Minibinder design against a Bacteroides pyogenes sigma factor

The target is an RNA polymerase ECF-type sigma factor from Bacteroides pyogenes.

Target sequence: MENEIELIKGCRAGSDSARKQLYTLYSQRMLAVCFRYTGDMDAAHDVLHDAFIKIFTNFSFRGDSSLTTWITRVMVTQSIDYLRREKKMSRLVVHEEQLPEVPDLPDMRERRSPKSN

Starting binder sequence: SDEEEAREAFEARLAAFMERFADEHNRIRRAKKSGKASAEEIERLVRKLREQAHEAKTELLEAAPPARRDEVESVFKEPLEVLEDLLD

Predicted structure:
Amino acid sequence: MENEIELIKGCRAGSDSARKQLYTLYSQRMLAVCFRYTGDMDAAHDVLHDAFIKIFTNFSFRGDSSLTTWITRVMVTQSIDYLRREKKMSRLVVHEEQLPEVPDLPDMRERRSPKSN
Amino acid sequence: SDEEEAREAFEARLAAFMERFADEHNRIRRAKKSGKASAEEIERLVRKLREQAHEAKTELLEAAPPARRDEVESVFKEPLEVLEDLLD
């Protein structure tokens, strides 16, 4: 479709509107993909978020597959990476020293003023 | 059009494989984590899923337009690799 061609062009150029459109078109379907691997919705949201950051930071789609298939492969790769990290973390964090609140927000810090934007 | 229908049918078959594989992989992973399945049973489940994945790959390659063969190969590569991690 002509819309897909313009969307790809915009994402390669780093257009914020193209990035938002791509996210809007795919996020719900890709969340389901992530969830099928993680089995946990909070983890699925984290994986989805990180995957789209990587897609937007380095939009490497070459056109040797459909865009849907390429995005799906990114989600699968990131979900599998999560499973491998989860396995390592569960072996390191088995002690009940202190039970912190489980965070809903996968952000690094509260930032109101300083940052790249 | 007939070309759009064929493309959509191929995409749907690819997506169905990815969904089914993810579900079965997760079931084996949970069975291993629970400790109730023996190493031999986990090995059998992995072998069965590997066989099913190769069968699906063959069917998709037979249905794929020649230009899409590399896509089919790449779709199956990482899932098959990660499946072997369950045998550790």

All structures and binding effects here are computed estimates that would take experiments to confirm.

1. The first candidate carries E78L in binder helix 3, and predicted binding is reduced. The glutamate lies against target T77 and hydrogen-bonds to it, whereas with leucine the binder cannot be placed reliably. Leucine cannot make that bond, which suggests this spot prefers a polar side chain. The starting design remains the current lead.

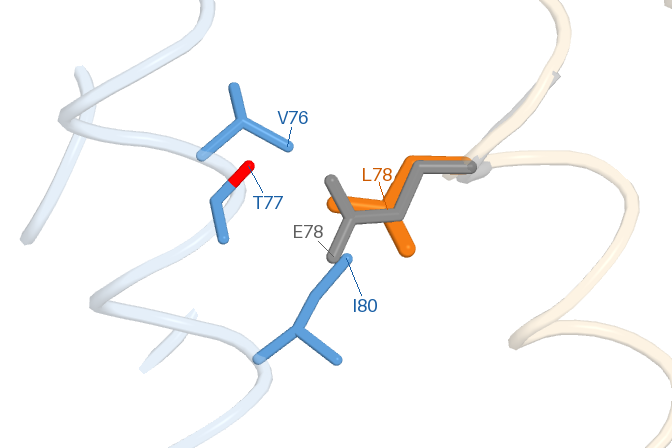
E78L overlaid on the earlier pose near target V76, T77 and I80, with the old side chain gray, the new one orange and target residues blue. Dashes in these pictures mark polar contacts in a single prediction; only those that persist from model to model count as bonds in the text.

2. A67S and R68Q, both in helix 3, together improve predicted binding. Position 67 goes from no stable contact to brushing target D64, while the light contacts of position 68 move from target S66 and T69 to D64 and S65. The pose shifts, and binder E11 loses its hydrogen bond to target T69. Neutral polar side chains may suit this target loop, though their contributions cannot be separated. Both are kept.

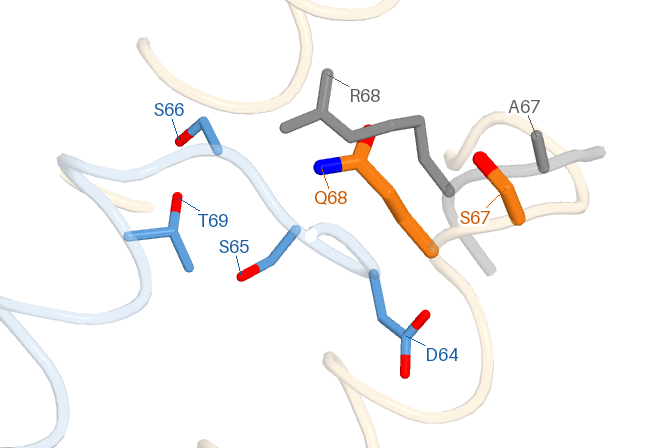
A67S and R68Q with target D64, S65, S66 and T69.

3. E19P, in helix 1, is strongly disfavored by the calculation. The glutamate rests against target R36, and the proline candidate has no dependable pose. Proline removes a negative charge beside the arginine and probably distorts the helix too. E19 stays.

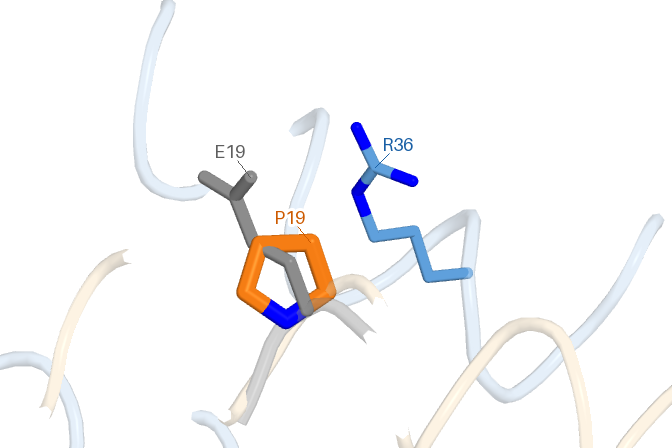
E19P overlaid on the earlier pose beside target R36.

4. With L14D in helix 1, predicted binding is improved. Leucine only grazes target T69, but aspartate forms a salt bridge with target R73, a likely source of the gain. Binder E11 also regains its hydrogen bond to T69, although binder D23, E71 and E78 each give up a contact. This candidate becomes the current lead.

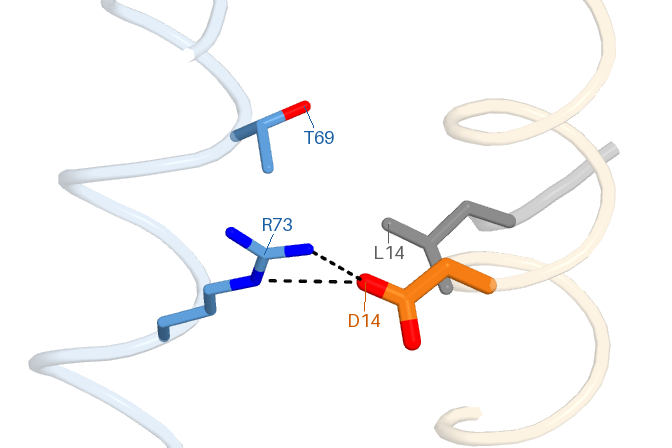
L14D with target T69 and R73.

5. The calculation favors A22G in helix 1. Alanine sits against target R36 and Y37, which glycine scarcely reaches. Meanwhile binder M18 gains contact with target V76, binder D23 settles against R36, and binder D85 switches its salt bridge from target R84 to K87. Removing the methyl group may let the helix seat better. G22 is carried forward.

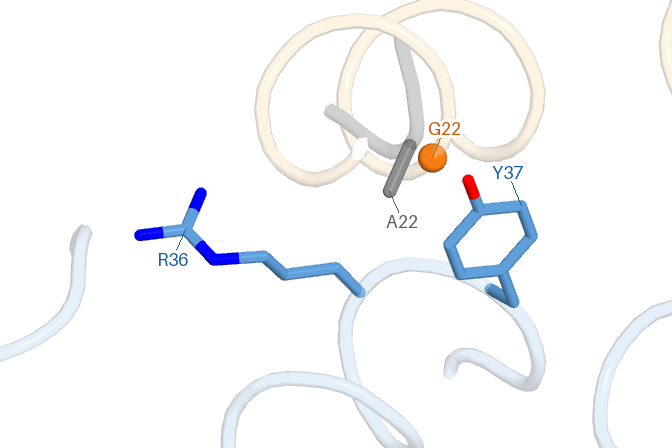
A22G near target R36 and Y37, with the old binder overlaid on the new pose.

6. Combining A15I in helix 1 with E78K in helix 3 improves predicted binding. Isoleucine reaches target T69 and T72, where alanine has no lasting contact. At this stage E78 bridges to target R84 but lies near the like charge of target D81; lysine instead pairs with D81 and lies along T77 and I80. Binder E19 loses a salt bridge to target R36. Better packing, better charge matching or both could be responsible, and both replacements join the current lead.

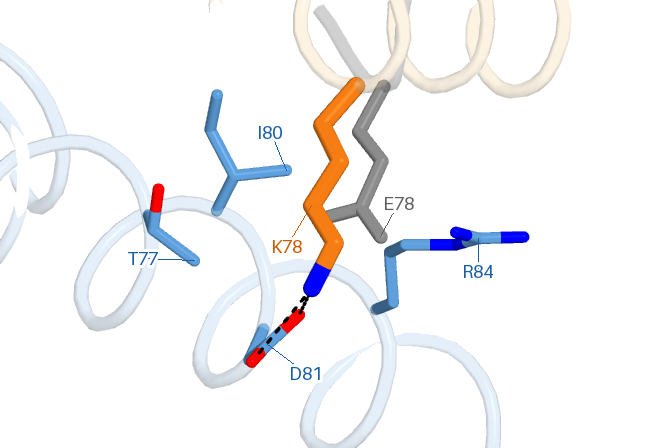
E78K with target T77, I80, D81 and R84.

7. F21L in helix 1 and K78S in helix 3 leave predicted binding essentially unchanged. Leucine makes weaker contact with target Y37 than phenylalanine does. Serine still meets target I80 but gives up T77 and the D81 salt bridge, while binder R29 picks up target L83. The lost contacts appear dispensable or compensated. Neither replacement is kept.

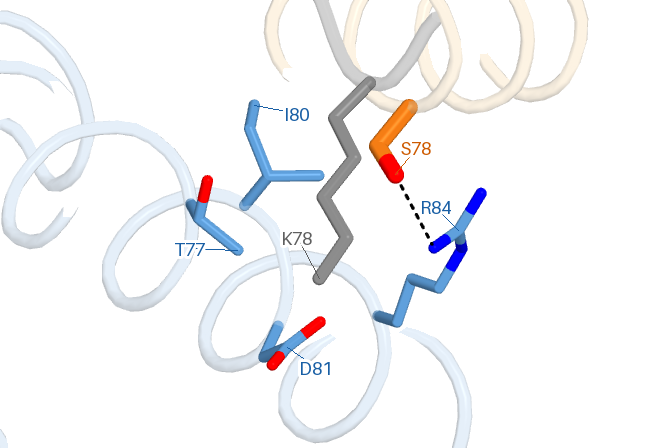
K78S with target T77, I80, D81 and R84.

8. Predicted binding is sharply reduced by Q52E in helix 2. Neither side chain makes steady contact with the target, yet the pose shifts and binder S67 and Q68 lose their packing against the target's D64–S65 loop. The contacts do not explain how this replacement causes that shift. Q52 stays.

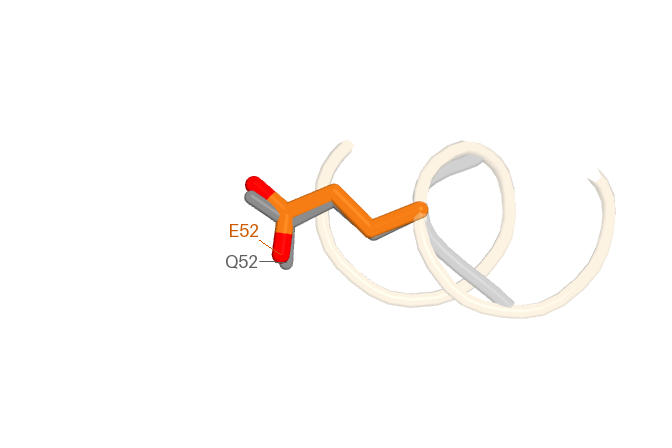
Q52E with the old binder overlaid on the new pose and no target residue close enough to show.

9. Q68R and K78R, both in helix 3, greatly reduce predicted binding. Q68 hydrogen-bonds to target R73 and the D64 backbone, whereas arginine holds no stable contact. Position 78 leaves target T77, I80 and D81 and only skims R36 and Y37, suggesting that the binder sits differently. An arginine at 68 might be repelled by R73, but neither replacement can be blamed alone. Both are dropped.

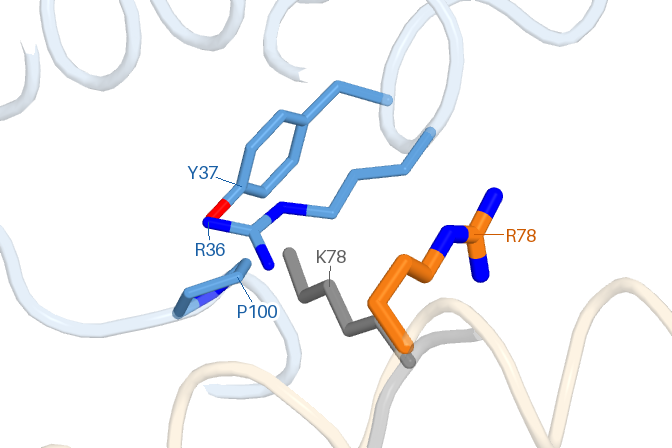
K78R with target R36, Y37 and P100, the old binder overlaid on the new pose.

10. E19R, in helix 1, is heavily disfavored by the calculation. It swaps the acid lying against target R36 for a positive side chain, and no reliable pose results. Repulsion between the two arginines is a plausible cause. The current lead stands.

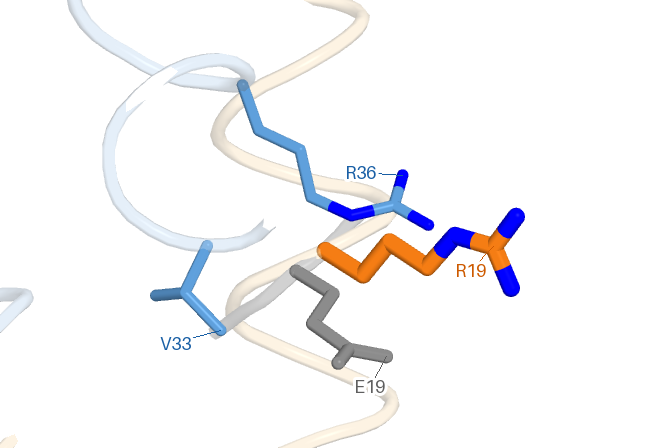
E19R overlaid on the earlier pose near target V33 and R36.

11. R20S and N26L, both in helix 1, are favored by the calculation. Position 20 has no steady target contact before or after. N26 loosely borders target F35 through G39, while leucine settles against G39, and binder R30 gains a hydrogen bond to the G39 backbone. Firmer contact with this loop may explain the improvement, although R20S could contribute indirectly. Both are carried forward.

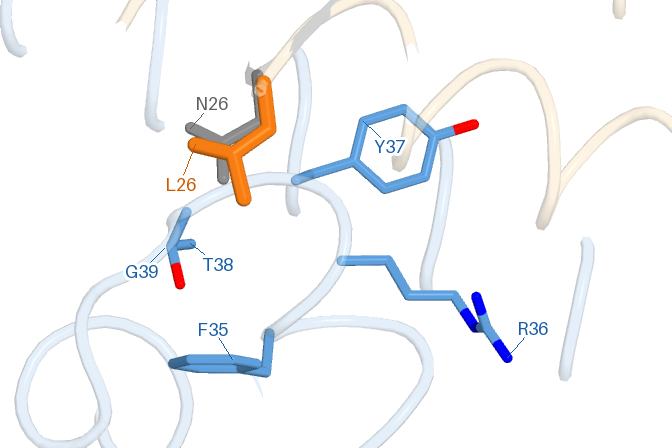
N26L with target F35, R36, Y37, T38 and G39.

12. Predicted binding is about the same with D23N in helix 1. Asparagine stays against target R36 and exchanges the salt bridge for a hydrogen bond. A polar partner of this size seems sufficient, even without a charge. The current lead keeps D23.

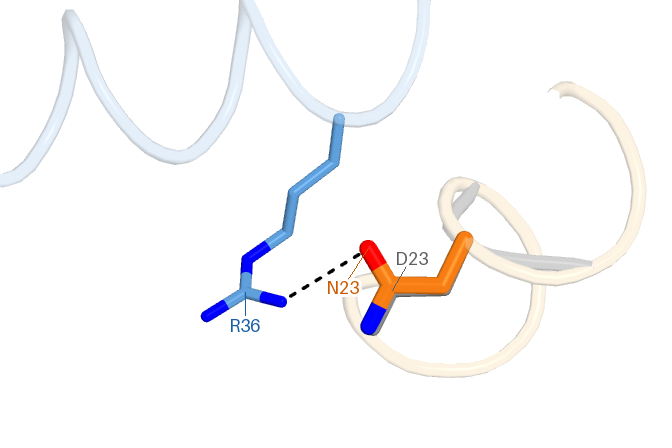
D23N beside target R36.

13. E71Q, in helix 3, makes no appreciable difference to predicted binding. Glutamate and glutamine both lean against target R73 without a salt bridge, so the charge probably matters little. E71 is retained.

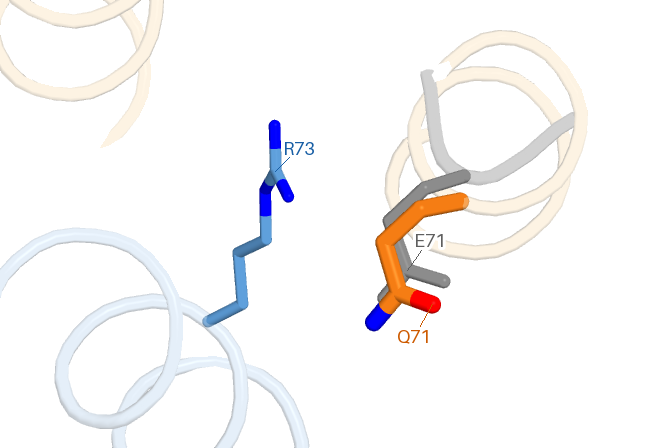
E71Q beside target R73.

14. With G22W in helix 1, predicted binding falls steeply. Glycine lies just at the edge of contact with target R36 and Y37, and with tryptophan the complex cannot be modelled with confidence. Since even alanine is less favored than glycine, there is probably no room for a large ring. G22 stays.

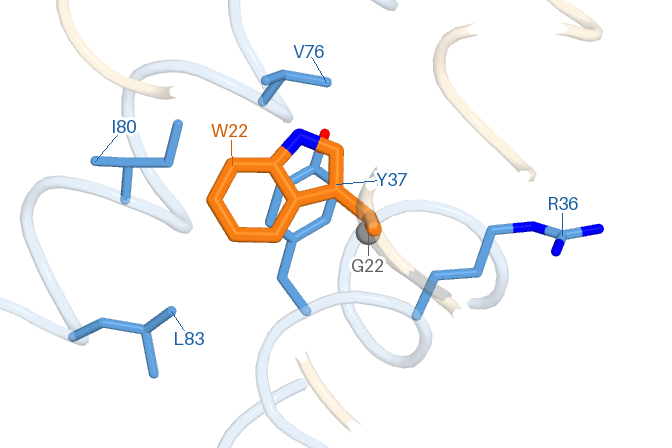
G22W overlaid on the earlier pose near target R36, Y37, V76, I80 and L83.

15. E71V and K78D, both in helix 3, leave predicted binding roughly unchanged. Valine preserves the contact with target R73. Aspartate remains against target I80 but trades the D81 salt bridge for one with R84, which binder D85 loses. With oppositely charged target residues nearby, position 78 apparently accepts either charge. Neither replacement is adopted.

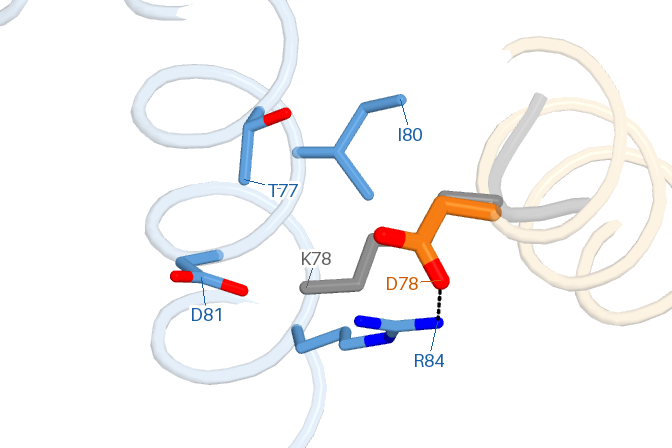
K78D with target T77, I80, D81 and R84.

16. E19D and D23Y, both in helix 1, are strongly disfavored by the calculation. D19 keeps its contact with target R36 and adds a salt bridge, but Y23 loses the bridge made by D23 and hardly reaches the arginine. Tyrosine may be too bulky where asparagine is tolerated, though the shorter acid at 19 could also be at fault. Both are discarded.

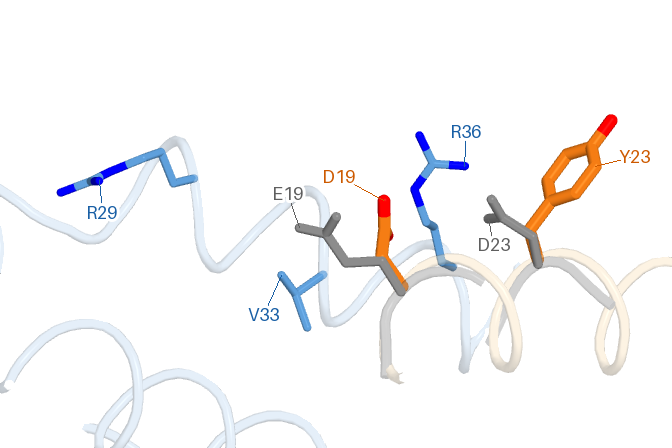
E19D and D23Y with target R29, V33 and R36.

The best design overall is candidate 11, carrying L14D, A15I, R20S, A22G, N26L, A67S, R68Q and E78K. Its predicted binding is far better than that of the starting design, and its interface is modelled with confidence.

Final binder sequence: SDEEEAREAFEARDIAFMESFGDEHLRIRRAKKSGKASAEEIERLVRKLREQAHEAKTELLEAAPPSQRDEVESVFKKPLEVLEDLLD

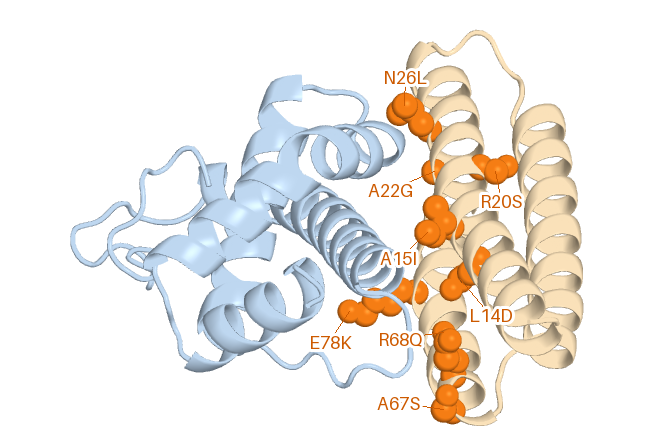
The final complex, with the target pale blue, the binder pale orange and side chains that differ from the start as orange spheres.

The predictions favor an interface built from binder helices 1 and 3. In helix 1, they favor an acid at 14 for target R73, glycine at 22, and E19 plus a small polar or acidic residue at 23 around target R36. The best design also sets hydrophobic I15, M18, F21 and L26 against target T69, T72, V76, Y37 and G39. Binder E11 hydrogen-bonds to target S66 and T69, and binder R29 and R30 to the target backbone from Y37 to G39.

In helix 3, the favored pairing is neutral, polar S67 and Q68 at the target's D64 loop. Position 71 tolerates glutamine or valine, and 78 accepts lysine, serine or aspartate in the combinations tried. Binder V82 covers target I80 and L83, while binder E81, D85 and D88 pair with target R84 and K87.

The calculations argue against proline or arginine at binder position 19, tryptophan at 22, glutamate at 52 and leucine at 78, as well as the combinations Q68R with K78R and E19D with D23Y.